How can a small helical protein cover an oily patch while also satisfying the charges around it? This site, on an HTH araC/xylS-type domain-containing protein from unclassified Acidobacteriota, sets tryptophan, leucine and alanine among several arginines and glutamates.

The target sequence is: METLRRYIAQWPEGRTGWLAGARDPEVGKALALMHRQPAHPWTLAGLAKEAGISRSVLAERFRHFLDAPPMTYLTGWRLQLGARMLGTTSRSVAQVAAEVGYESEPAFKRAFGVPPAKFRRQSRSSTAPRRTAKTRTRRAPMRQHVSGR

The starting minibinder, 65 residues long, is: SIEEAFKKAFKKVIKKGYPDPDKAETQLMSYLLEYLASGKFNVSEEEFERLMKKYKKAIEKYYQQ

The two are predicted to dock like this:
């Protein structure tokens, strides 16, 4: 739980060498694809093809700039997104898993490392109910047990 | 300049009207990655982190209103 939250809080701009990797034409393109389309069924081969280099060169550059293989980076990004969605939406764990690119809820649970429903409950216990921006034209009676800030 | 790229990315994100601030921040990063990969910008880590924090906060403020 604490390790995962620290990982989530500091990703991605807090990683050593991330900006240098982002400015590298090939690593930067691979990063852009992963961040734009996290749910796409990326493979090392697919990312390398889009970046215009071999799989081994892409993997070497990721290790050089980011100290991680490309697919490990993608996993971390997907988990960060999943954690955010669990804390800020009412989507089911299965929906969250699919939207961040896991083939199944069990696969997402294994990668997440803590029970997603428990994580959600702990995150939501500190979060005010979702509310729209204060509107001057609201007519319907609105019952909020805890107002959005 | 890199700050102009941030402003442009922020405007795109707000115009798209993403459903929540976390999604908006994710898409801000993806636009910025495309600009960085172009090789047109030279920015220090300190400047990038400062601008990233500034514009993430601007997104969050927009969604709170």
């Amino acid at each position: 739980m604490e390790t995962l939250r620290r990982y989530i809080a500091q990703w991605p701009e807090g990683r050593t060498g991330w900006l240098a990797g982002a400015r590298d034409p090939e690593v930067g393109k691979a990063l852009a694809l992963m961040h734009r389309q996290p749910a796409h069924p990326w493979t090392l081969a697919g990312l390398a093809k889009e970046a215009g280099i071999s799989r081994s060169v892409l993997a070497e550059r990721f290790r050089h700039f980011l100290d991680a293989p490309p697919m490990t980076y993608l996993t971390g990004w997907r988990l960060q997104l999943g954690a955010r969605m669990l804390g800020t939406t009412s989507r089911s764990v299965a929906q969250v898993a699919a939207e961040v690119g896991y083939e199944s809820e069990p696969a997402f649970k294994r990668a997440f490392g803590v029970p997603p429903a428990k994580f959600r409950r702990q995150s939501r216990s500190s979060t005010a109910p979702r509310r729209t921006a204060k509107t001057r034209t609201r007519r319907a009676p609105m019952r909020q047990h805890v107002s959005g800030r | 300049s890199i700050e102009e790229a941030f402003k442009k990315a922020f405007k795109k994100v707000i115009k798209k009207g993403y459903p929540d601030p976390d999604k908006a921040e994710t898409q801000l990063m993806s636009y910025l990655l495309e600009y960085l990969a172009s090789g047109k910008f030279n920015v220090s880590e300190e400047e990038f982190e400062r601008l990233m924090k500034k514009y993430k906060k601007a997104i969050e403020k927009y969604y709170q209103q």

The binder meets the target mainly through its second helix, helped by a loop and its third helix. Each design edits the parent, meaning the best binder so far. All structures here are computed, and their consequences for binding are estimates that no experiment has checked.

## Design 1: Serine and glutamine

What happens when the binder's second helix takes T26S and L33Q?

Result: The design ranks worse, and the parent stays. Binder Thr26 rests against target Trp77 and Leu81, while Leu33 sits among target Trp18, Leu31, Ala32 and His35. The variant cannot be placed reliably. A polar amide may suit those largely nonpolar surroundings poorly, but this pair does not separate the edits.

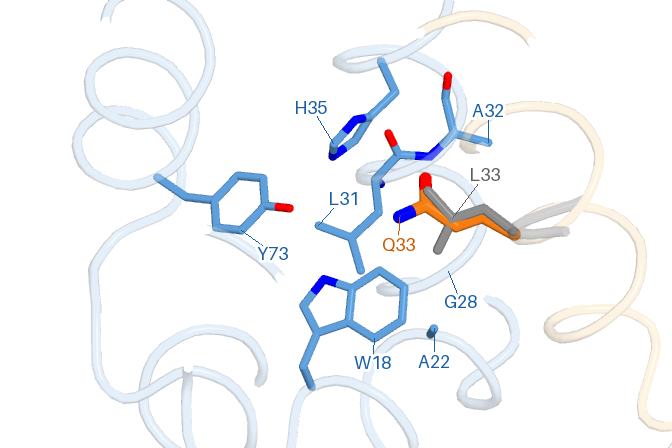
L33Q is shown with the old side chain gray, the new one orange, and target residues, including Trp18, Leu31 and His35, blue. Here and below, any dashes link polar atoms that lie close in one sampled model; the discussion ignores those that don't recur across predictions.

## Design 2: Removing a side chain

How does the same helix fare with S30G?

Result: S30G is expected to enhance affinity and is carried forward. Serine lies against target His35 and Arg36, whereas glycine only grazes them and Ala32. Binder Lys56 also loses its salt bridge to target Glu13. These contacts do not explain the gain, though removing the side chain might relieve crowding.

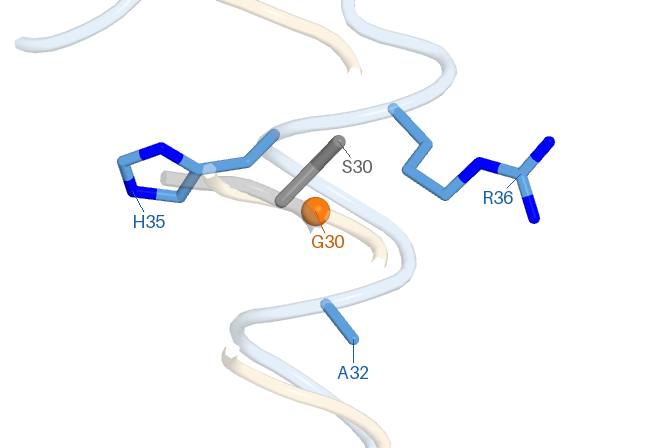
S30G appears beside target Ala32, His35 and Arg36.

## Design 3: Glutamate and glutamine

What would you predict for L33E with F48Q?

Result: This pair ranks far worse and is dropped. Binder Leu33 and, from the third helix, Phe48 both touch target Trp18, with Phe48 also reaching target Leu19. The variant's placement is uncertain, so its contacts are unknown. Burying a charge and an amide here would probably cost hydration with little in return.

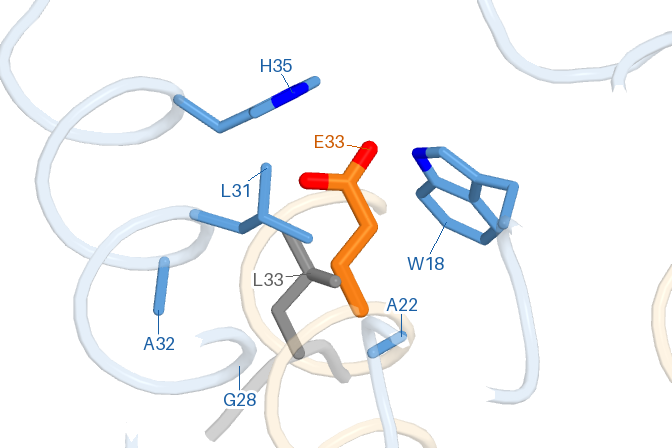
L33E is overlaid on the parent's pose near target Trp18, Leu31, Ala32 and His35.

## Design 4: Replacing two acids

Where do D22N and E34V take the binder?

Result: Together they are expected to reduce affinity, so neither is kept. In the parent, Asp22 forms a salt bridge with target Arg84 and a hydrogen bond with Thr88, while binder Glu34 pairs with target Arg36. Neutral replacements cannot preserve the ion pairs, a plausible cost, although no dependable arrangement emerges for the variant.

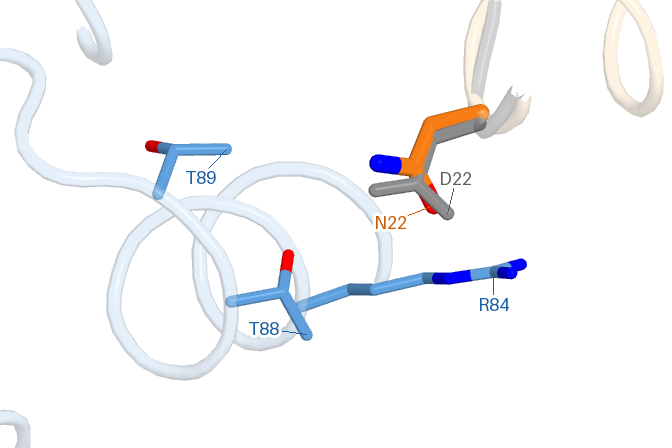
D22N is superimposed on the parent's pose beside target Arg84, Thr88 and Thr89.

## Design 5: Nonpolar shapes

M29L and L33I both stay nonpolar, so what do you expect?

Result: The design ranks far better and becomes the parent. Leu29 keeps methionine's contact with target Trp18 but gives up His35. Ile33 retains target Trp18, Leu31, Ala32 and His35, exchanging Ala22 for Gly28. The new branching may fit this surface more closely, though neither edit can take the credit alone.

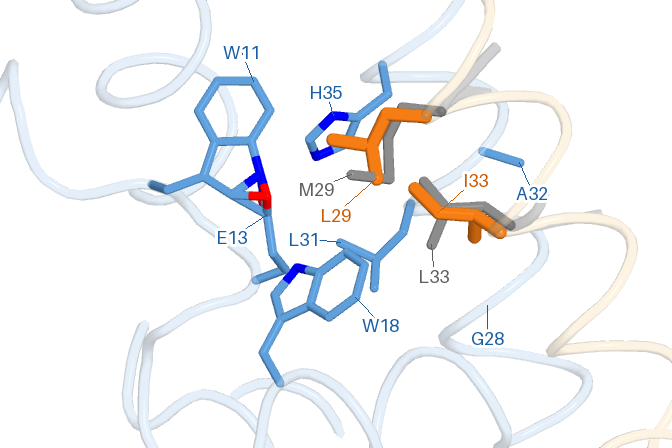
M29L and L33I are drawn with target residues including Trp18, Gly28, Leu31 and His35.

## Design 6: Leucine and aspartate

What follows from combining T26L and Y31D?

Result: A large drop in affinity is predicted, and the parent stands. Leu26 adds target Pro38 to threonine's neighbors, Trp77 and Leu81. Binder Tyr31 lies along target Arg36 and hydrogen-bonds to it; Asp31 makes a salt bridge instead, and binder Gln27 stops nestling against that arginine. Further salt bridges appear elsewhere, but perhaps cannot repay the lost fit around Arg36 or the extra bulk at binder position 26.

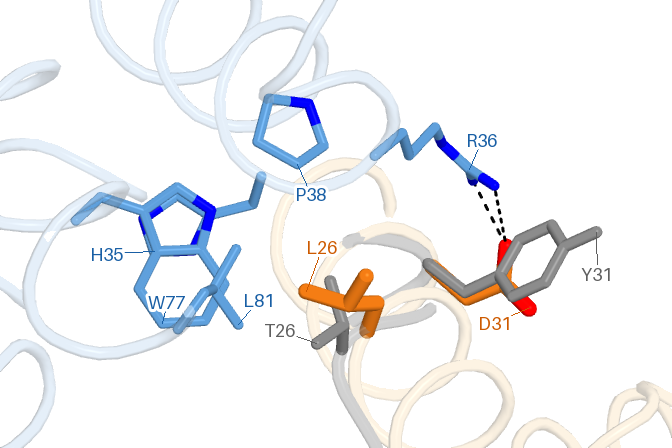
T26L and Y31D appear with target His35, Arg36, Pro38, Trp77 and Leu81.

## Design 7: One methyl group

What does T26S do by itself?

Result: The ranking is essentially unchanged, and the edit is not adopted. Serine leaves target Leu81, stays against Trp77, and hydrogen-bonds to Trp77 and the His35 backbone as the binder shifts. This tolerance points to L33Q as the likelier liability in Design 1, although that parent differs.

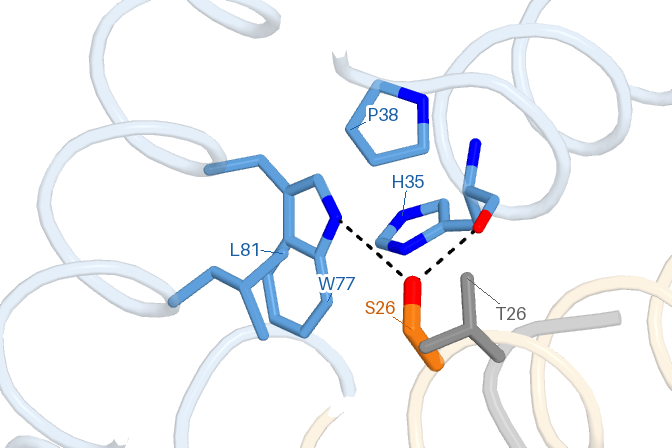
T26S is shown among target His35, Pro38, Trp77 and Leu81.

## Design 8: Where loop meets helix

How do P19S, in the loop before the second helix, and the nearby D22V fare?

Result: They rank better, and both enter the parent. Proline has no lasting partner, whereas Ser19 hydrogen-bonds to target Arg91. Val22 remains against target Arg84 but loses aspartate's hydrogen bond to Thr88. Binder Lys23 and Glu25 gain salt bridges to target Glu99 and Arg84, respectively. This network may outweigh the new proximity of binder Lys23 to the similarly charged target Arg91.

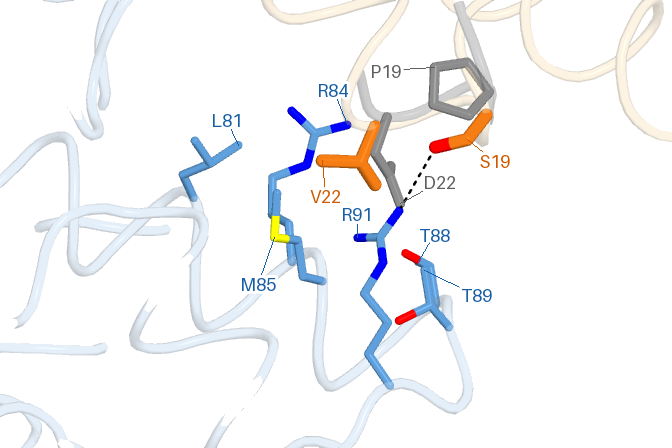
P19S and D22V are drawn near target Arg84, Thr88 and Arg91.

## Design 9: An amide and a charge

What is the effect of Q27S with K56E?

Result: Affinity is expected to fall sharply, so both are discarded. Binder Gln27 lies against target Arg36 and hydrogen-bonds to its backbone and side chain; serine finds no regular partner. In the third helix, Glu56 trades lysine's salt bridge with target Glu13 for one with Arg5, also meeting Met1 and the like-charged Glu2. Either edit could be responsible.

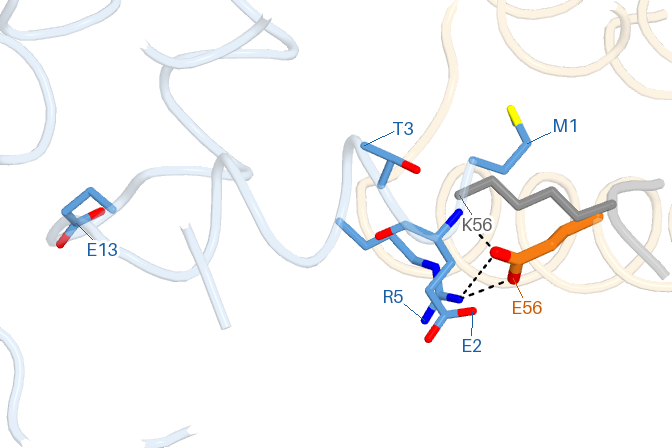
K56E appears with target Met1, Glu2, Arg5 and Glu13.

## Design 10: Position 27 alone

And how does Q27S fare alone?

Result: It too ranks far worse and is rejected. Again the Gln27 contacts with target Arg36 vanish, as does binder Tyr31's hydrogen bond to it. Serine is probably too short to reach. This edit suffices for a large loss, leaving the effect of K56E unresolved.

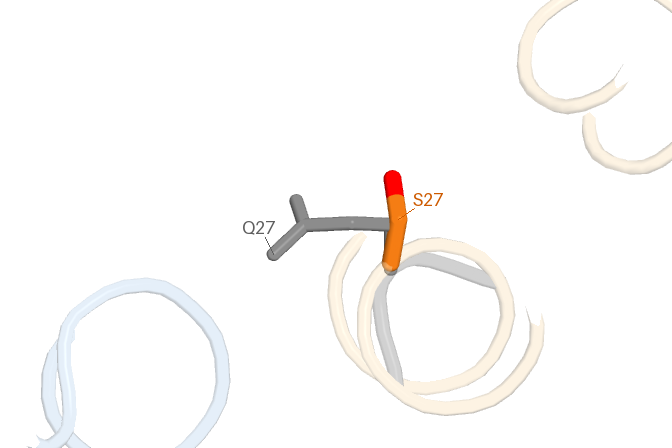
Q27S is shown with the parent laid onto the new pose, and no target residue near enough to draw.

## Design 11: An indole ring

What does L36W, late in the second helix, bring?

Result: It is expected to reduce affinity greatly, and leucine stays. Binder Leu36 touches target Leu19, Ala22 and Arg23. Tryptophan loses target Leu19, as does binder Val43, although binder Glu49 now reaches it. Binder Gln27 also eases away from target Arg36. The larger ring may disturb how the helix sits.

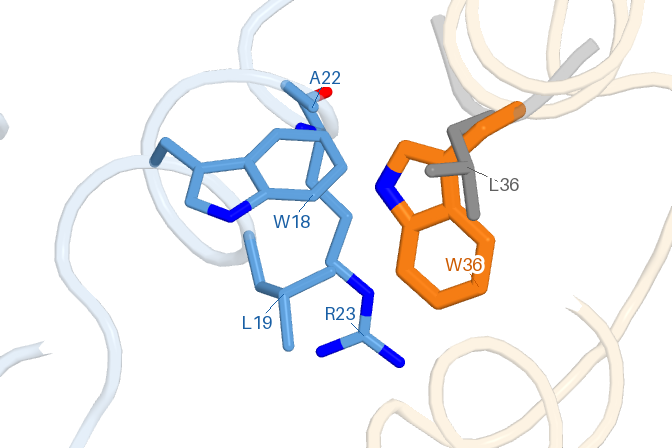
L36W is drawn beside target Trp18, Leu19, Ala22 and Arg23.

## Design 12: Redistributing bulk

What if L29F enlarges one side chain while L36V shortens another?

Result: The combination ranks far worse, leaving the parent in place. Phe29 keeps target Pro12 and Trp18 and adds His35, while Val36 retains all of leucine's neighbors. The contacts alone do not account for the loss; touching the same residues need not mean fitting them equally well.

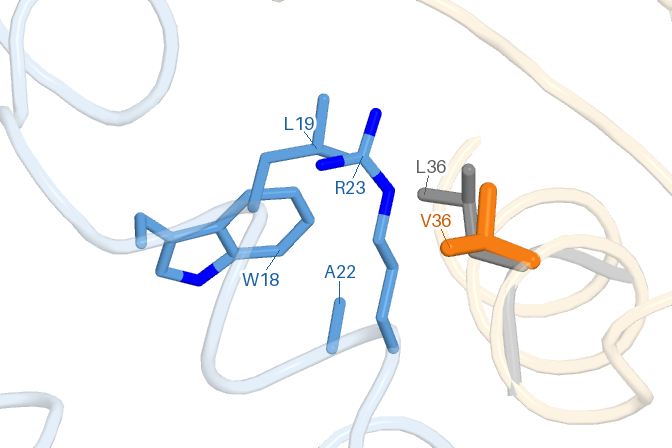
L36V appears among target Trp18, Leu19, Ala22 and Arg23.

## Design 13: Asparagine and alanine

How does the binder respond to D20N and T26A?

Result: Predicted affinity holds about level, and the parent is retained. In the loop, Asn20 touches target Thr89 in place of aspartate's salt bridge to Arg91. Ala26 meets target Trp77 as threonine does, and binder Lys23 gains contact with target Met85. The lost bridge may be minor or offset by these additions.

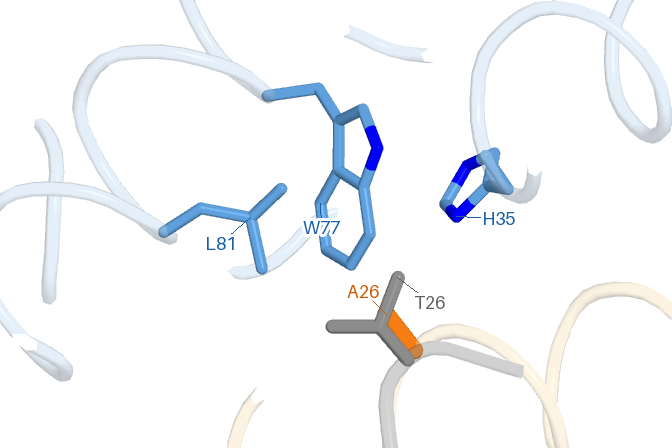
T26A is shown with target His35, Trp77 and Leu81.

## Design 14: Two phenyl rings

Which way do E25F and L36F move the ranking?

Result: The design ranks far worse and is set aside. Phe25 leans on target Trp77 and Arg84, giving up glutamate's salt bridge to the latter, while Phe36 adds target Trp18 to leucine's contacts. Meanwhile, binder Gln27 loses its hydrogen bond to the target Arg36 backbone, and binder Tyr31 its bond to that residue. The rings may gain nonpolar contact at this network's expense.

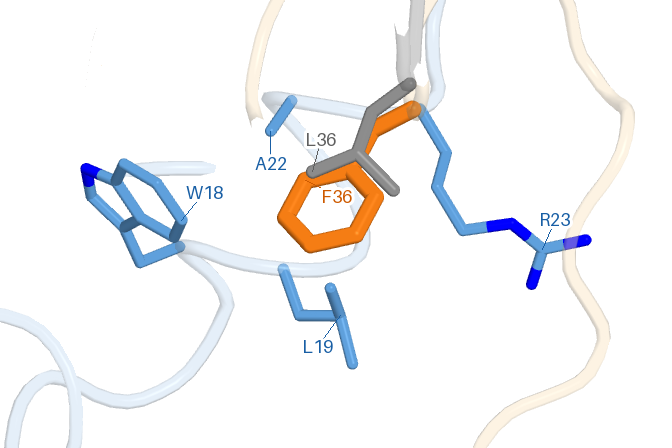
L36F is pictured with target Trp18, Leu19, Ala22 and Arg23.

## Design 15: Smaller side chains

What comes of trimming two leucines with L29V and L36A?

Result: The pair is expected to reduce affinity substantially and is not kept. Val29 holds target Trp18 but exchanges Pro12 for His35. Ala36 keeps target Ala22 and Arg23, yet both it and binder Val43 lose target Leu19. The shorter side chains probably leave the patch underfilled.

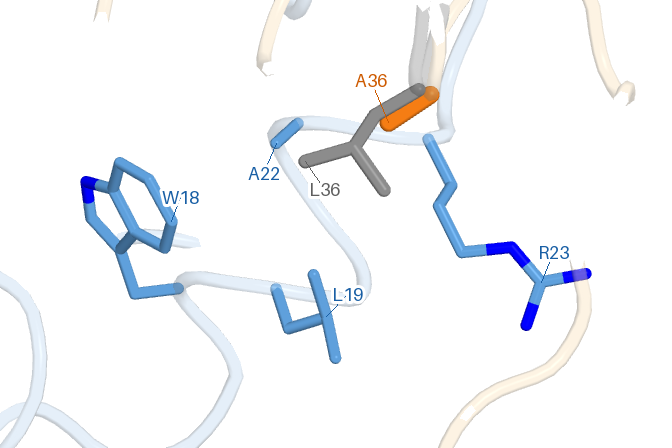
L36A is seen near target Trp18, Leu19, Ala22 and Arg23.

## Design 16: A hydroxyl and an amide

What would you expect from A37S with K56Q?

Result: This design ranks about the same, so the parent remains. Ser37 preserves alanine's backbone hydrogen bond with target Ala22 and its contact with Gly28. Gln56 gives up the salt bridge to target Glu13 and merely brushes Met1 and Arg5, while binder Lys23 loses target Glu99. Removing binder Lys56's repulsion with target Arg84 may compensate.

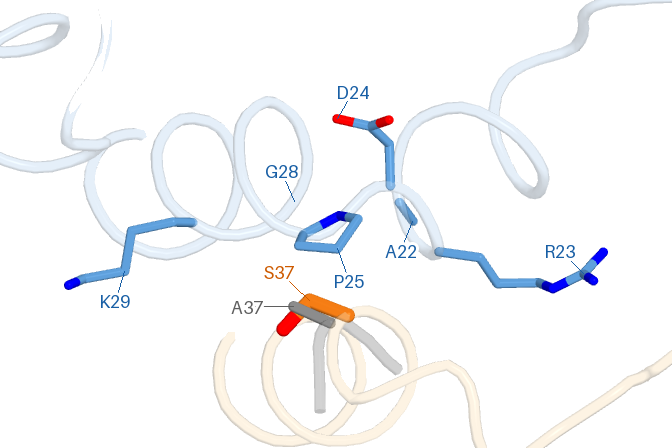
A37S is drawn with target residues including Ala22, Arg23 and Gly28.

## What does this target want?

Design 8 is the overall best and ranks far better than the start, carrying P19S, D22V, M29L, S30G and L33I.

Its sequence is: SIEEAFKKAFKKVIKKGYSDPVKAETQLLGYLIEYLASGKFNVSEEEFERLMKKYKKAIEKYYQQ

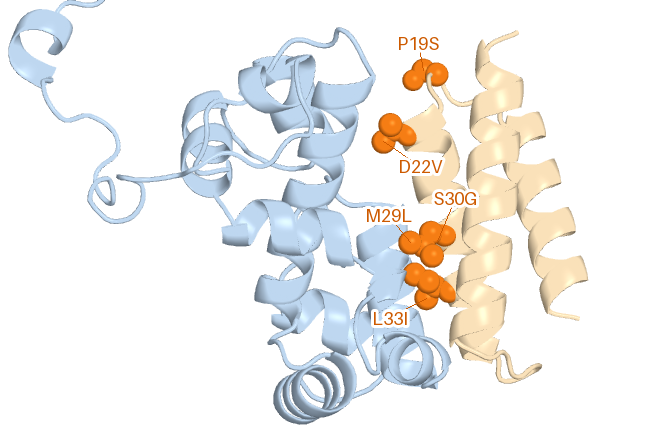
The whole final complex shows the target in pale blue and the binder in pale orange, with side chains changed from the start as orange spheres.

The predictions favor medium-sized, branched nonpolar side chains at the center: binder Leu29, Ile33 and Leu36, joined by Phe48, over the patch around target Trp18 and Leu19. Glycine is preferred to serine at binder position 30. Designs with polar residues at 33 rank worse, and every design replacing Leu36 ranks far worse, although only tryptophan is tested alone.

Beside this patch, the predictions favor surrounding target Arg36 with binder Gln27, Tyr31 and Glu34. The clearest evidence is for Gln27, whose long, hydrogen-bonding side chain cannot be shortened to serine without a large predicted loss.

Toward the edge, binder Ser19 and Val22 are favored as a pair near target Arg91 and Arg84. Binder position 26 tolerates small residues, and neutral amides at 20 and 56 are tolerated in the combinations tried. Above all, the predictions argue against changing the size of Leu36, making the center polar, or loosening the hold on target Arg36, even in exchange for new contacts elsewhere.